The target is the aliphatic sulfonates import ATP-binding protein SsuB, from Alphaproteobacteria.

Target sequence: MRMERSLPTRDLTARIDRKEHIGADGDRLVVLDGLELRLAPGTFTCLIGPSGCGKTTTLRILMGLDDEFDGELDPALREARIATVFQEPRLLPWRTVAQNVLLALPRPDLPRVEAALASVGLEGMADRYPAQLSLGQARRVALARAFATEPEVLFLDEPFVSLDEASAGRLRDLLIALWQRRPMKVLMVTHNLREAVRLADRIVFLTERPARVAGVAEVELPRDGRDPEAVSRFAAELARRFPGLAVA

Starting binder sequence: MTAEELRKFLKEKLPEELKNLLKKYGFDVDKMEFEELSDNEYMLYSDNGKIQVIEYTDEGTYEIVLVVVRGPTRYVEIDEDGNVLEKMIL

Backbone model:
């Protein structure tokens, strides 16, 4: 039996009463106004909303990258082991694939790096550099880097954008397979409703700016029953339930 | 660099943004363990994470990787005077 780090068994909550941006001319613009989120153990949550509504701003606050807001984050969130996957893979181009994964570890652990690369299908590519990778391969390195840390919370910011559909589909399947082995809390920002239906247990819909929660939907499809037609039907139903907030 | 030189470098050359992050995440460079990874790569580490420094003496620049257990990894490149040349959240 393989020993893995245990995962927290309680919800994490975040309440953002108000977040403003200060524009180039000094004007204040309210981005978030009364947003509350709950991340349950073993749950994959997607956050969807109109372009520019504050999805990335919400992630930055939850990641601890932006402390300038009114509200309260669960203290357990500040103590959680967090990993992130951004839209761009953000690999250091002068470092090999293995070195890019190794950098995220608090201590050198080459066996863990090798296992992480194997888990994303990149055995034998440890000595390659990012310029030698396809975009899909680079994103697999970013996933390996994130999962190698064994996070308690995983934040993803539009991780499949700009991939062709076949490559995006394979990366989505990989993400779910990795997550199911150790189901940490996940919050993924996406604009793609079908993607959210394919991946999530729960979808949170945001309003236009200033953003707040417009509604929450549970994805009531078994994970082994999420073929393209089932996903499309469920997404169409959600688009009808939340008109103007997401496009199926 | 020796451990003493690295701790002094971090206290004197870090941009204010990174100094604030060290305080936020509870890093105390004087108490962190030191390891020389190569002739130009050094690390301070603790249970909270690590600070890795790569020195490029020919260019007069330094790369700093801050790994925090409780937040995203940060990458910063600085010059000899502590000016930020590049930064990235990994």
């Amino acid at each position: 039996m393989r020993m893995e780090r245990s995962l927290p068994t309680r919800d994490l909550t975040a309440r953002i009463d108000r977040k403003e941006h200060i524009g180039a001319d000094g004007d204040r613009l309210v981005v978030l106004d009364g947003l509350e989120l709950r991340l349950a153990p073993g749950t994959f949550t997607c956050l969807i909303g109109p372009s520019g509504c504050g999805k990335t701003t919400t992630l930055r606050i939850l990641m601890g990258l932006d402390d300038e807001f009114d509200g309260e984050l669960d203290p357990a969130l500040r103590e959680a082991r967090i990993a992130t996957v951004f839209q761009e893979p953000r690999l250091l181009p002068w470092r090999t694939v293995a070195q890019n994964v190794l950098l995220a570890l608090p201590r050198p652990d080459l066996p863990r790096v090798e296992a992480a690369l194997a888990s994303v299908g990149l055995e034998g590519m440890a000595d390659r550099y990012p310029a030698q990778l396809s975009l899909g391969q680079a994103r697999r390195v970013a996933l390996a880097r994130a999962f190698a840390t064994e996070p308690e919370v995983l934040f993803l910011d539009e991780p499949f954008v700009s991939l062709d559909e076949a490559s995006a589909g394979r990366l989505r399947d990989l993400l779910i397979a990795l997550w199911q082995r150790r189901p940490m809390k996940v919050l993924m920002v996406t604009h793609n409703l079908r993607e959210a239906v394919r991946l999530a247990d729960r979808i949170v819909f945001l309003t236009e700016r200033p953003a707040r929660v417009a509604g929450v939907a549970e994805v009531e499809l078994p994970r082994d029953g999420r073929d393209p037609e089932a996903v499309s039907r469920f997404a169409a139903e959600l688009a009808r339930r939340f008109p103007g907030l997401a496009v199926a | 660099m020796t451990a003493e030189e690295l701790r002094k470098f971090l206290k004197e050359k870090l941009p204010e943004e990174l100094k604030n992050l060290l305080k936020k995440y509870g890093f105390d460079v004087d108490k962190m363990e030191f390891e020389e990874l190569s002739d130009n790569e050094y690390m301070l580490y603790s249970d909270n994470g690590k600070i890795q420094v790569i020195e490029y003496t020919d260019e007069g620049t330094y790369e700093i990787v801050l790994v925090v257990v409780r937040g995203p990894t940060r990458y910063v490149e600085i010059d000899e005077d502590g000016n930020v040349l590049e930064k990235m959240i990994l």

Every structure and binding effect described here is predicted by computation, not measured.

Q: The first candidate makes two strand changes in the binder, Q52E and E63V. Gln52 grazes the target's Leu103, while Glu63 lies against its Trp94 and hydrogen-bonds to it. If built, would this candidate be expected to outbind the starting design?

A: Probably not; it would fall short. Glu52 forms a salt bridge with the target's Arg95, but Val63 loses hold of Trp94, and binder residues Lys24 and Pro72 lose contacts too. The new bridge apparently cannot cover those losses, so the starting design stays.

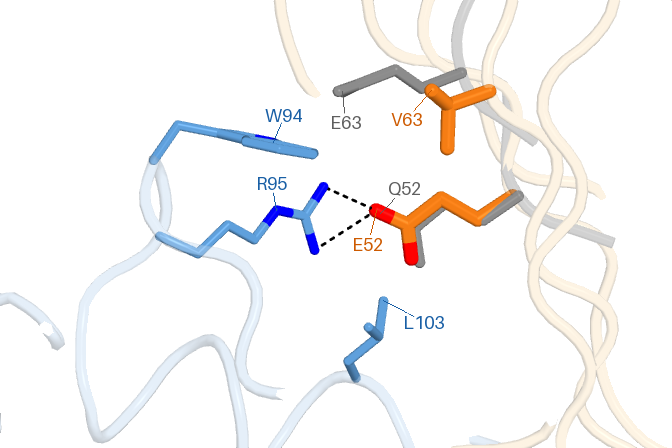
Q52E and E63V near the target's Trp94, Arg95 and Leu103, with old side chains gray, new ones orange and target residues blue. Here and below, any dashes link polar atoms that lie close in one sampled model; the discussion ignores those that don't recur across predictions.

Q: Pro72, in a binder loop, rests on the target's Leu65, and Leu90, at the binder's tip, on its Arg90. Are P72L and L90M predicted to weaken or strengthen the association?

A: They strengthen it, and this becomes the best design so far. Leu72 reaches the target's Met63, Leu65 and Ile82, while Met90 settles against its Arg145. Binder Glu63 also takes over from Glu41 in pairing with the target's Arg95. Fuller coverage of a greasy patch plausibly helps, though either change could be responsible.

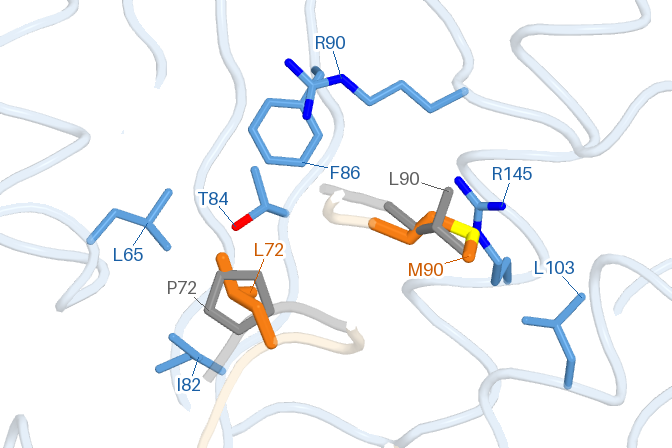
P72L and L90M, with target residues including Leu65, Ile82, Arg90 and Arg145.

Q: Neither the binder's loop residue Phe27 nor its strand residue Val68 keeps in touch with the target. Are F27V and V68P predicted to favour binding?

A: No, the pair is unfavourable and is dropped. Neither new residue engages the target, so direct contacts do not explain it. Proline removes a backbone hydrogen-bond donor from a strand, and valine is much smaller than phenylalanine; either might unsettle the fold.

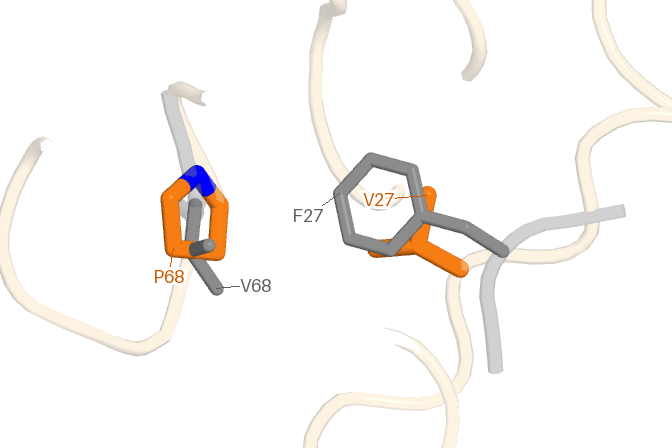
F27V and V68P, with no target residue close enough to draw.

Q: The binder's Tyr45, on a strand, leans on the target's Arg107, and its Leu72 covers Met63, Leu65 and Ile82. After Y45P and L72E, does predicted binding go down?

A: Yes, a long way. Pro45 only brushes the target's Pro106, and Glu72 scarcely meets Leu65 and Ile82. A charge facing a hydrophobic patch and a proline within a strand are both plausible culprits.

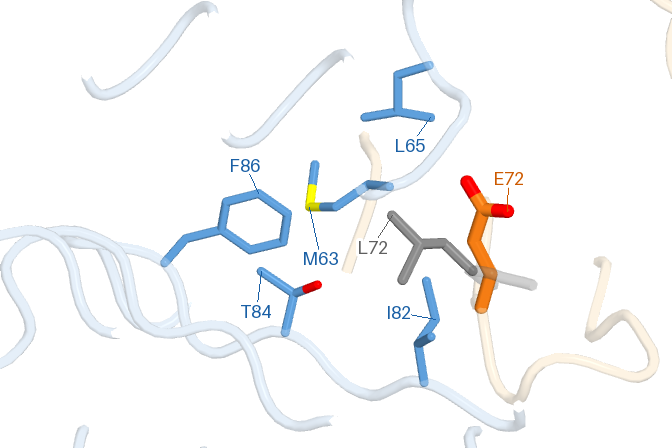
L72E beside the target's Met63, Leu65 and Ile82.

Q: Binder strand residue Val67 sits against the target's Ala104 and Pro106. Binder loop residue Arg70 touches its Glu79 and Ala80 and hydrogen-bonds to the Glu79 backbone. Would a candidate with V67L and R70M be expected to beat the best design so far?

A: Probably not; it comes out behind. Leu67 adds the target's Leu105 to its contacts, but Met70 merely rests on Glu79, without the hydrogen bond. Losing a positive, hydrogen-bonding group beside an acidic residue may outweigh the extra packing.

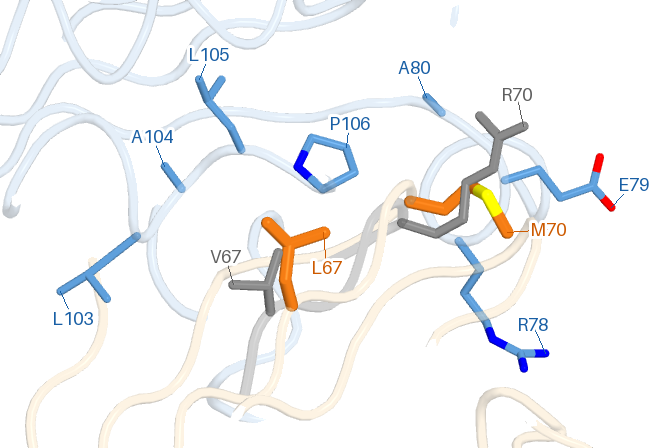
V67L and R70M, with target residues including Glu79, Ala80, Ala104, Leu105 and Pro106.

Q: The binder's Tyr45 lays its ring against the target's Arg107. Does Y45E alone weaken or strengthen the modelled association?

A: It weakens it. Glu45 still touches Arg107 and even forms a salt bridge with it, but the binder's Lys50 loses its hydrogen bond to the target's Leu103 backbone. An exposed ion pair competes with water, and is probably worth less here than a broad aromatic face.

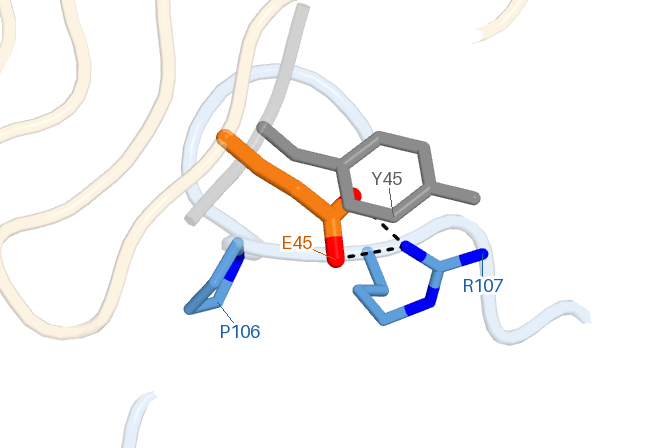
Y45E beside the target's Pro106 and Arg107.

Q: Could you say whether L72F is predicted to be favourable, given that the binder's Leu72 nestles among the target's Met63, Leu65 and Ile82?

A: It is strongly unfavourable. Phe72 keeps only Leu65. Both side chains are hydrophobic, so shape is the likely issue: a large, flat ring may not fit where a branched chain does.

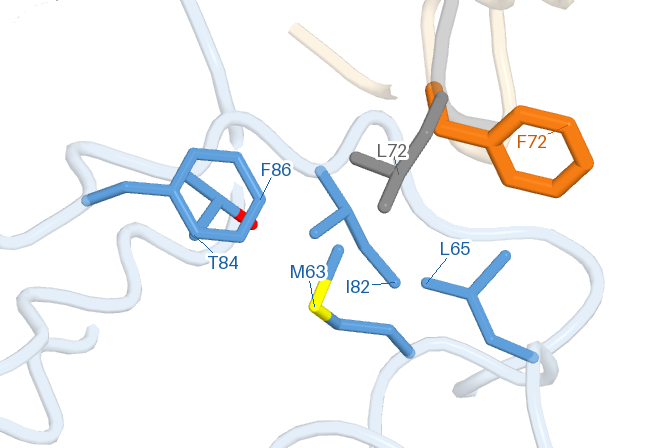
L72F with the target's Met63, Leu65 and Ile82.

Q: L72S puts a small polar residue in place of that same binder leucine on the target's hydrophobic patch. Does predicted binding go down?

A: Yes, though less drastically than with phenylalanine. Ser72 makes only glancing contact with the target's Leu65. Leaving the patch uncovered seems costly, but less so than presenting it with an ill-fitting ring.

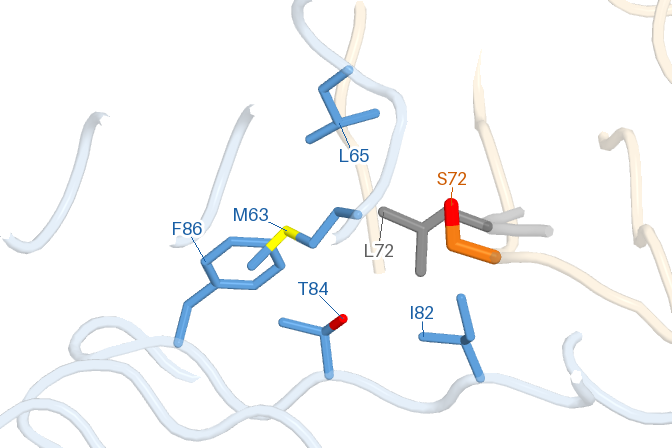
L72S with the target's Met63, Leu65 and Ile82.

Q: The binder's loop residue Gly71 skims the target's Ile82, and its Met90 lies against Arg145. Would a candidate with G71S and M90F be expected to beat the best design so far?

A: Most likely, yes, and both changes are carried forward. Ser71 lightly touches the target's Met63 and Ile82, and Phe90 stays against Arg145. Binder Leu72 now reaches the target's Phe86, and binder Met88 its Leu91. Aromatic rings pair well with arginine, and serine may steady the loop, but their contributions cannot be separated.

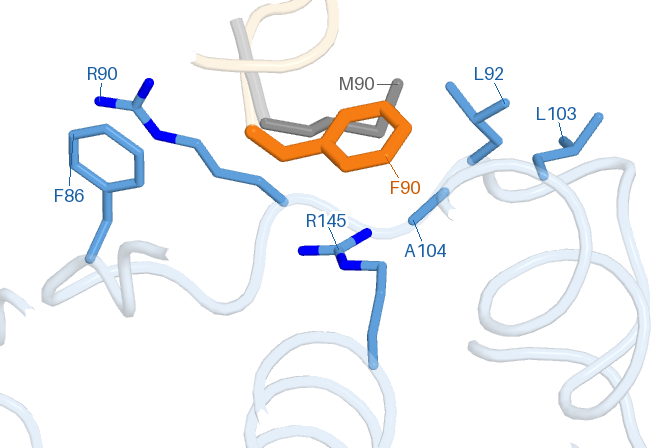
M90F among the target's Phe86, Arg90, Leu92 and Arg145.

Q: Lys50, on a binder strand, hydrogen-bonds to the backbone of the target's Leu103 and Leu105 and touches Pro106. Binder Phe90 rests on the target's Arg145. Do K50I and F90E weaken or strengthen the predicted association?

A: They weaken it severely. The binder no longer has a reliably modelled position on the target, so no new contacts can be described. Isoleucine cannot donate lysine's side-chain hydrogen bonds, and glutamate lacks phenylalanine's hydrophobic face; two anchors may have gone at once.

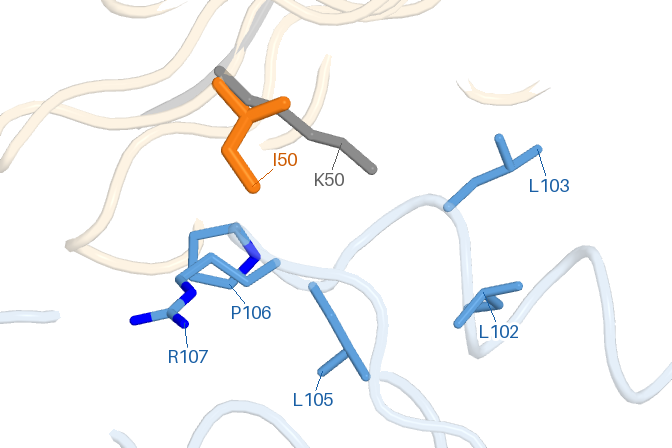
K50I, laid onto the earlier design's pose, near the target's Leu103, Leu105 and Pro106.

Q: The binder's Met43, on a strand, meets the target's Pro108, and its Phe90 meets Arg145. Are M43P and F90L predicted to be favourable?

A: No, they are very unfavourable. Pro43 loses the target, although Leu90 still touches Arg145. New contacts appear around the target's Trp94 and Arg95, but binder Lys24 and Glu63 lose their salt bridges. Proline may distort the strand, and the smaller residue at position 90 may add to the cost.

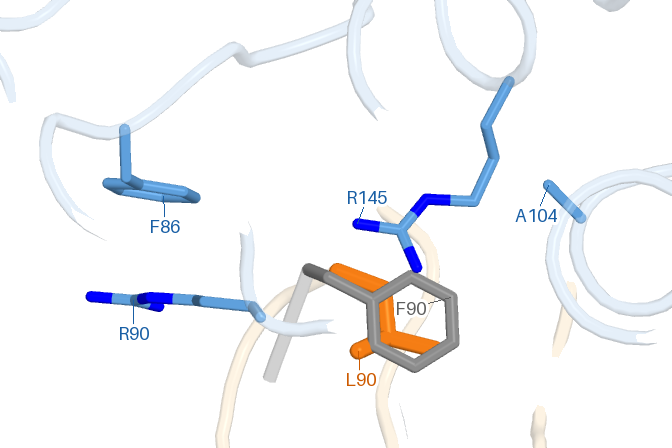
F90L with the target's Phe86, Arg90, Ala104 and Arg145.

Q: Lys24, on a binder helix, hydrogen-bonds to the target's Gly64 backbone and pairs with its Asp67. Ile54, on a binder strand, grazes the target's Arg95. After K24R and I54E, does predicted binding go down?

A: Yes, it does. Glu54 gains a salt bridge to Arg95, but Arg24 only skims Gly64 and keeps neither of lysine's interactions. Preserving the charge is apparently not enough, perhaps because arginine's longer, flatter end fits differently.

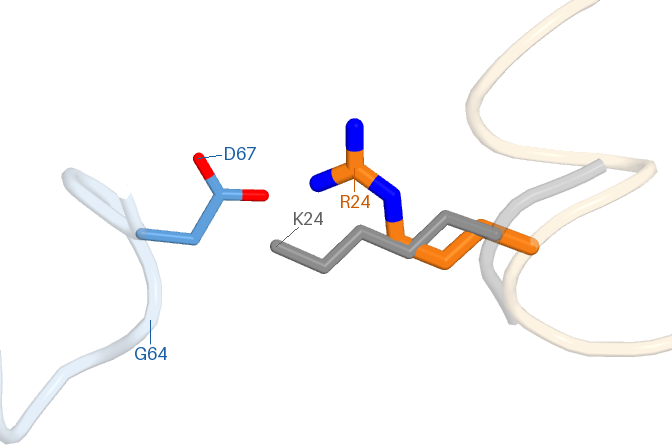
K24R near the target's Gly64 and Asp67.

Q: The binder's loop residue Val69 rests on the target's Arg81, and its Phe90 on Arg145. Would a candidate with V69K and F90L be expected to beat the best design so far?

A: Probably not; it would fall far short. Lys69 still touches Arg81 but brings one positive charge close to another. Leu90 makes only faint contacts, and binder Lys24 loses its salt bridge. Repulsion and looser packing could both contribute; F90L has not been tested alone.

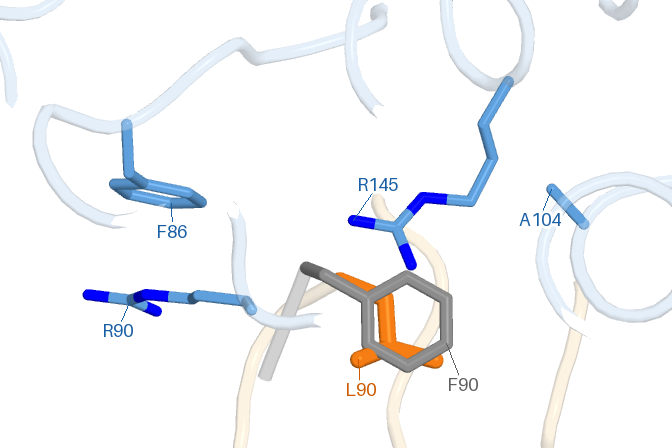
F90L beside the target's Phe86, Arg90, Ala104 and Arg145.

Q: Leu37, on the binder's first strand, only just reaches the target's Pro108. Does L37Y weaken or strengthen the modelled association?

A: It strengthens it, giving a new best design so far. Tyr37 sits firmly against Pro108, while the binder's Met43 eases away from it. Aromatic rings stack well on proline, which probably explains the gain from this single change.

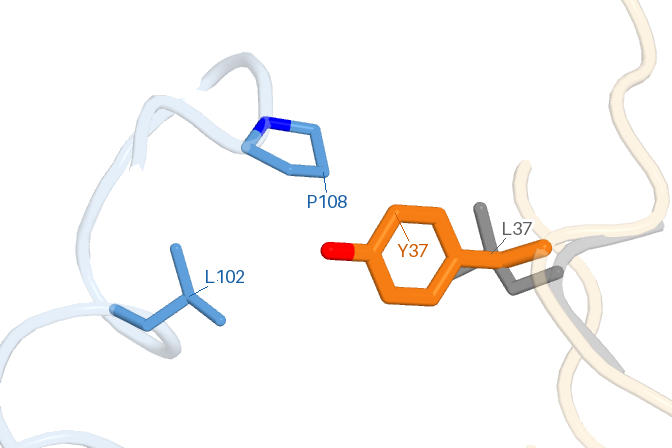
L37Y near the target's Leu102 and Pro108.

Q: Glu77, on a binder strand, has no lasting contact with the target. Is the charge reversal E77K predicted to be favourable?

A: It is about neutral and is not kept. Lys77 also stays clear of the target, which is presumably why its charge matters little.

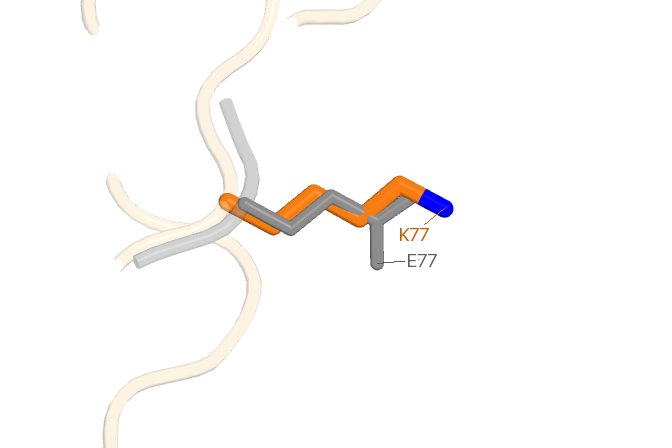
E77K, with no target residue near enough to show.

Q: The binder's Met43 now only brushes the target's Pro108, and its loop residue Thr57 makes no sustained contact. After M43Y and T57P, does predicted binding go down?

A: Yes. Tyr43 hardly meets Pro108, and the binder's Tyr37 loses its hold there. Binder Tyr56 also loses a hydrogen bond to the target's Arg95, and binder Arg70 a salt bridge to its Glu79. The tyrosines may compete for space, or the proline may disturb neighbouring Tyr56.

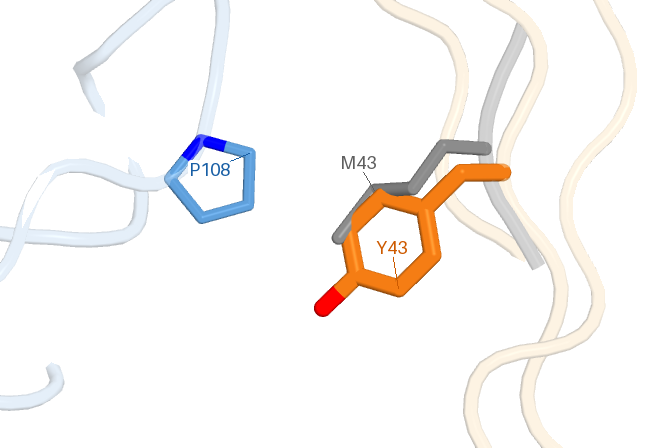
M43Y beside the target's Pro108.

Q: Suppose M43Y, replacing the methionine that brushes the target's Pro108, comes with E77K, away from the interface. Would that candidate be expected to beat the best design so far?

A: Probably not; it too falls short. Tyr43 does settle against Pro108, and binder Phe90 gains the target's Ala104, so the contacts do not explain the decline. Since E77K alone is about neutral, M43Y is the likelier cause.

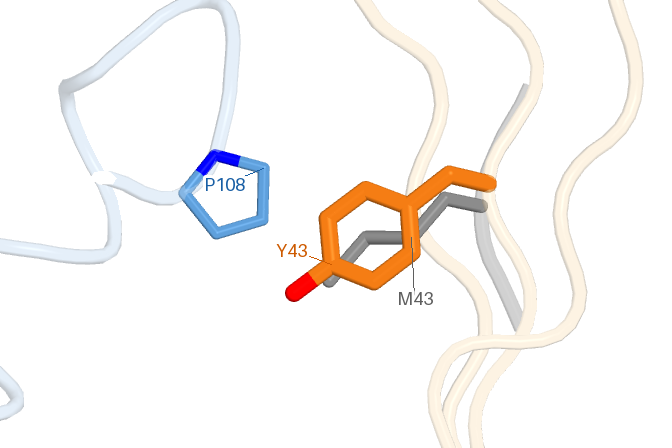
M43Y and the target's Pro108.

Q: Leu14 lies in a binder loop, out of regular contact with the target. Does L14M weaken or strengthen the predicted association?

A: It does neither appreciably, and is not adopted. Met14 also stays off the target, and one hydrophobic side chain probably substitutes adequately for the other.

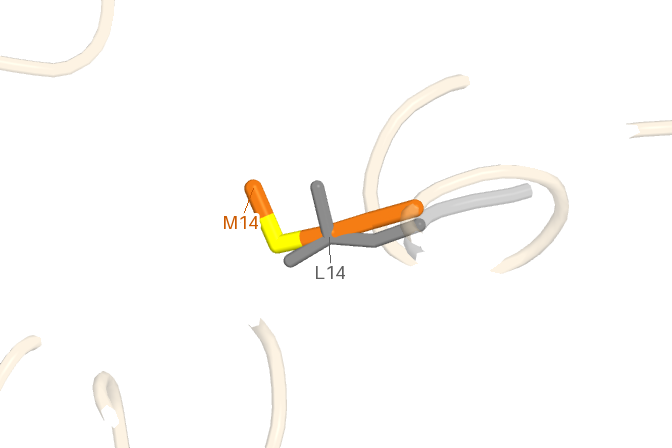
L14M, with no target residue within drawing range.

The best design overall carries L37Y, G71S, P72L and L90F, the last by way of methionine. Its interface is modelled with confidence, and it is predicted to bind far better than the starting design.

Final binder sequence: MTAEELRKFLKEKLPEELKNLLKKYGFDVDKMEFEEYSDNEYMLYSDNGKIQVIEYTDEGTYEIVLVVVRSLTRYVEIDEDGNVLEKMIF

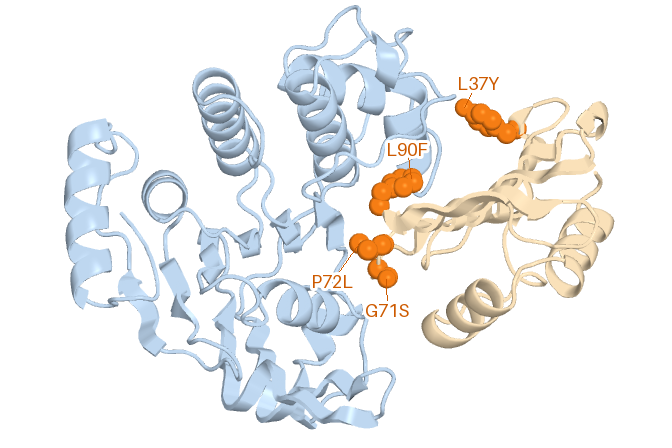
The whole final complex, with the target pale blue, the binder pale orange and side chains that differ from the start as orange spheres.

The predictions favour well-fitted hydrophobic and aromatic side chains. The clearest evidence is for leucine at binder position 72, against the target's Met63, Leu65 and Phe86, and for tyrosines at 37 and 45, against its Pro108 and Arg107. Phenylalanine at 90, against the target's Arg145, and serine at 71 are favoured as a pair.

Several polar anchors appear worth keeping, though each was replaced only alongside another change: binder Lys24 at the target's Gly64 and Asp67, Lys50 at the Leu103 and Leu105 backbone, Glu63 at Trp94 and Arg95, and Arg70 at Glu79. Binder Val67, Val69, Tyr75 and Met88 supply further packing in the final model.

The predictions discourage phenylalanine, serine or glutamate at binder position 72, tyrosine at 43 alongside Tyr37, proline within strands, and probably a positive charge facing the target's Arg81. They also caution against trading established contacts for a new salt bridge: although the target offers several arginines, no candidate that introduces a glutamate to pair with one comes out ahead.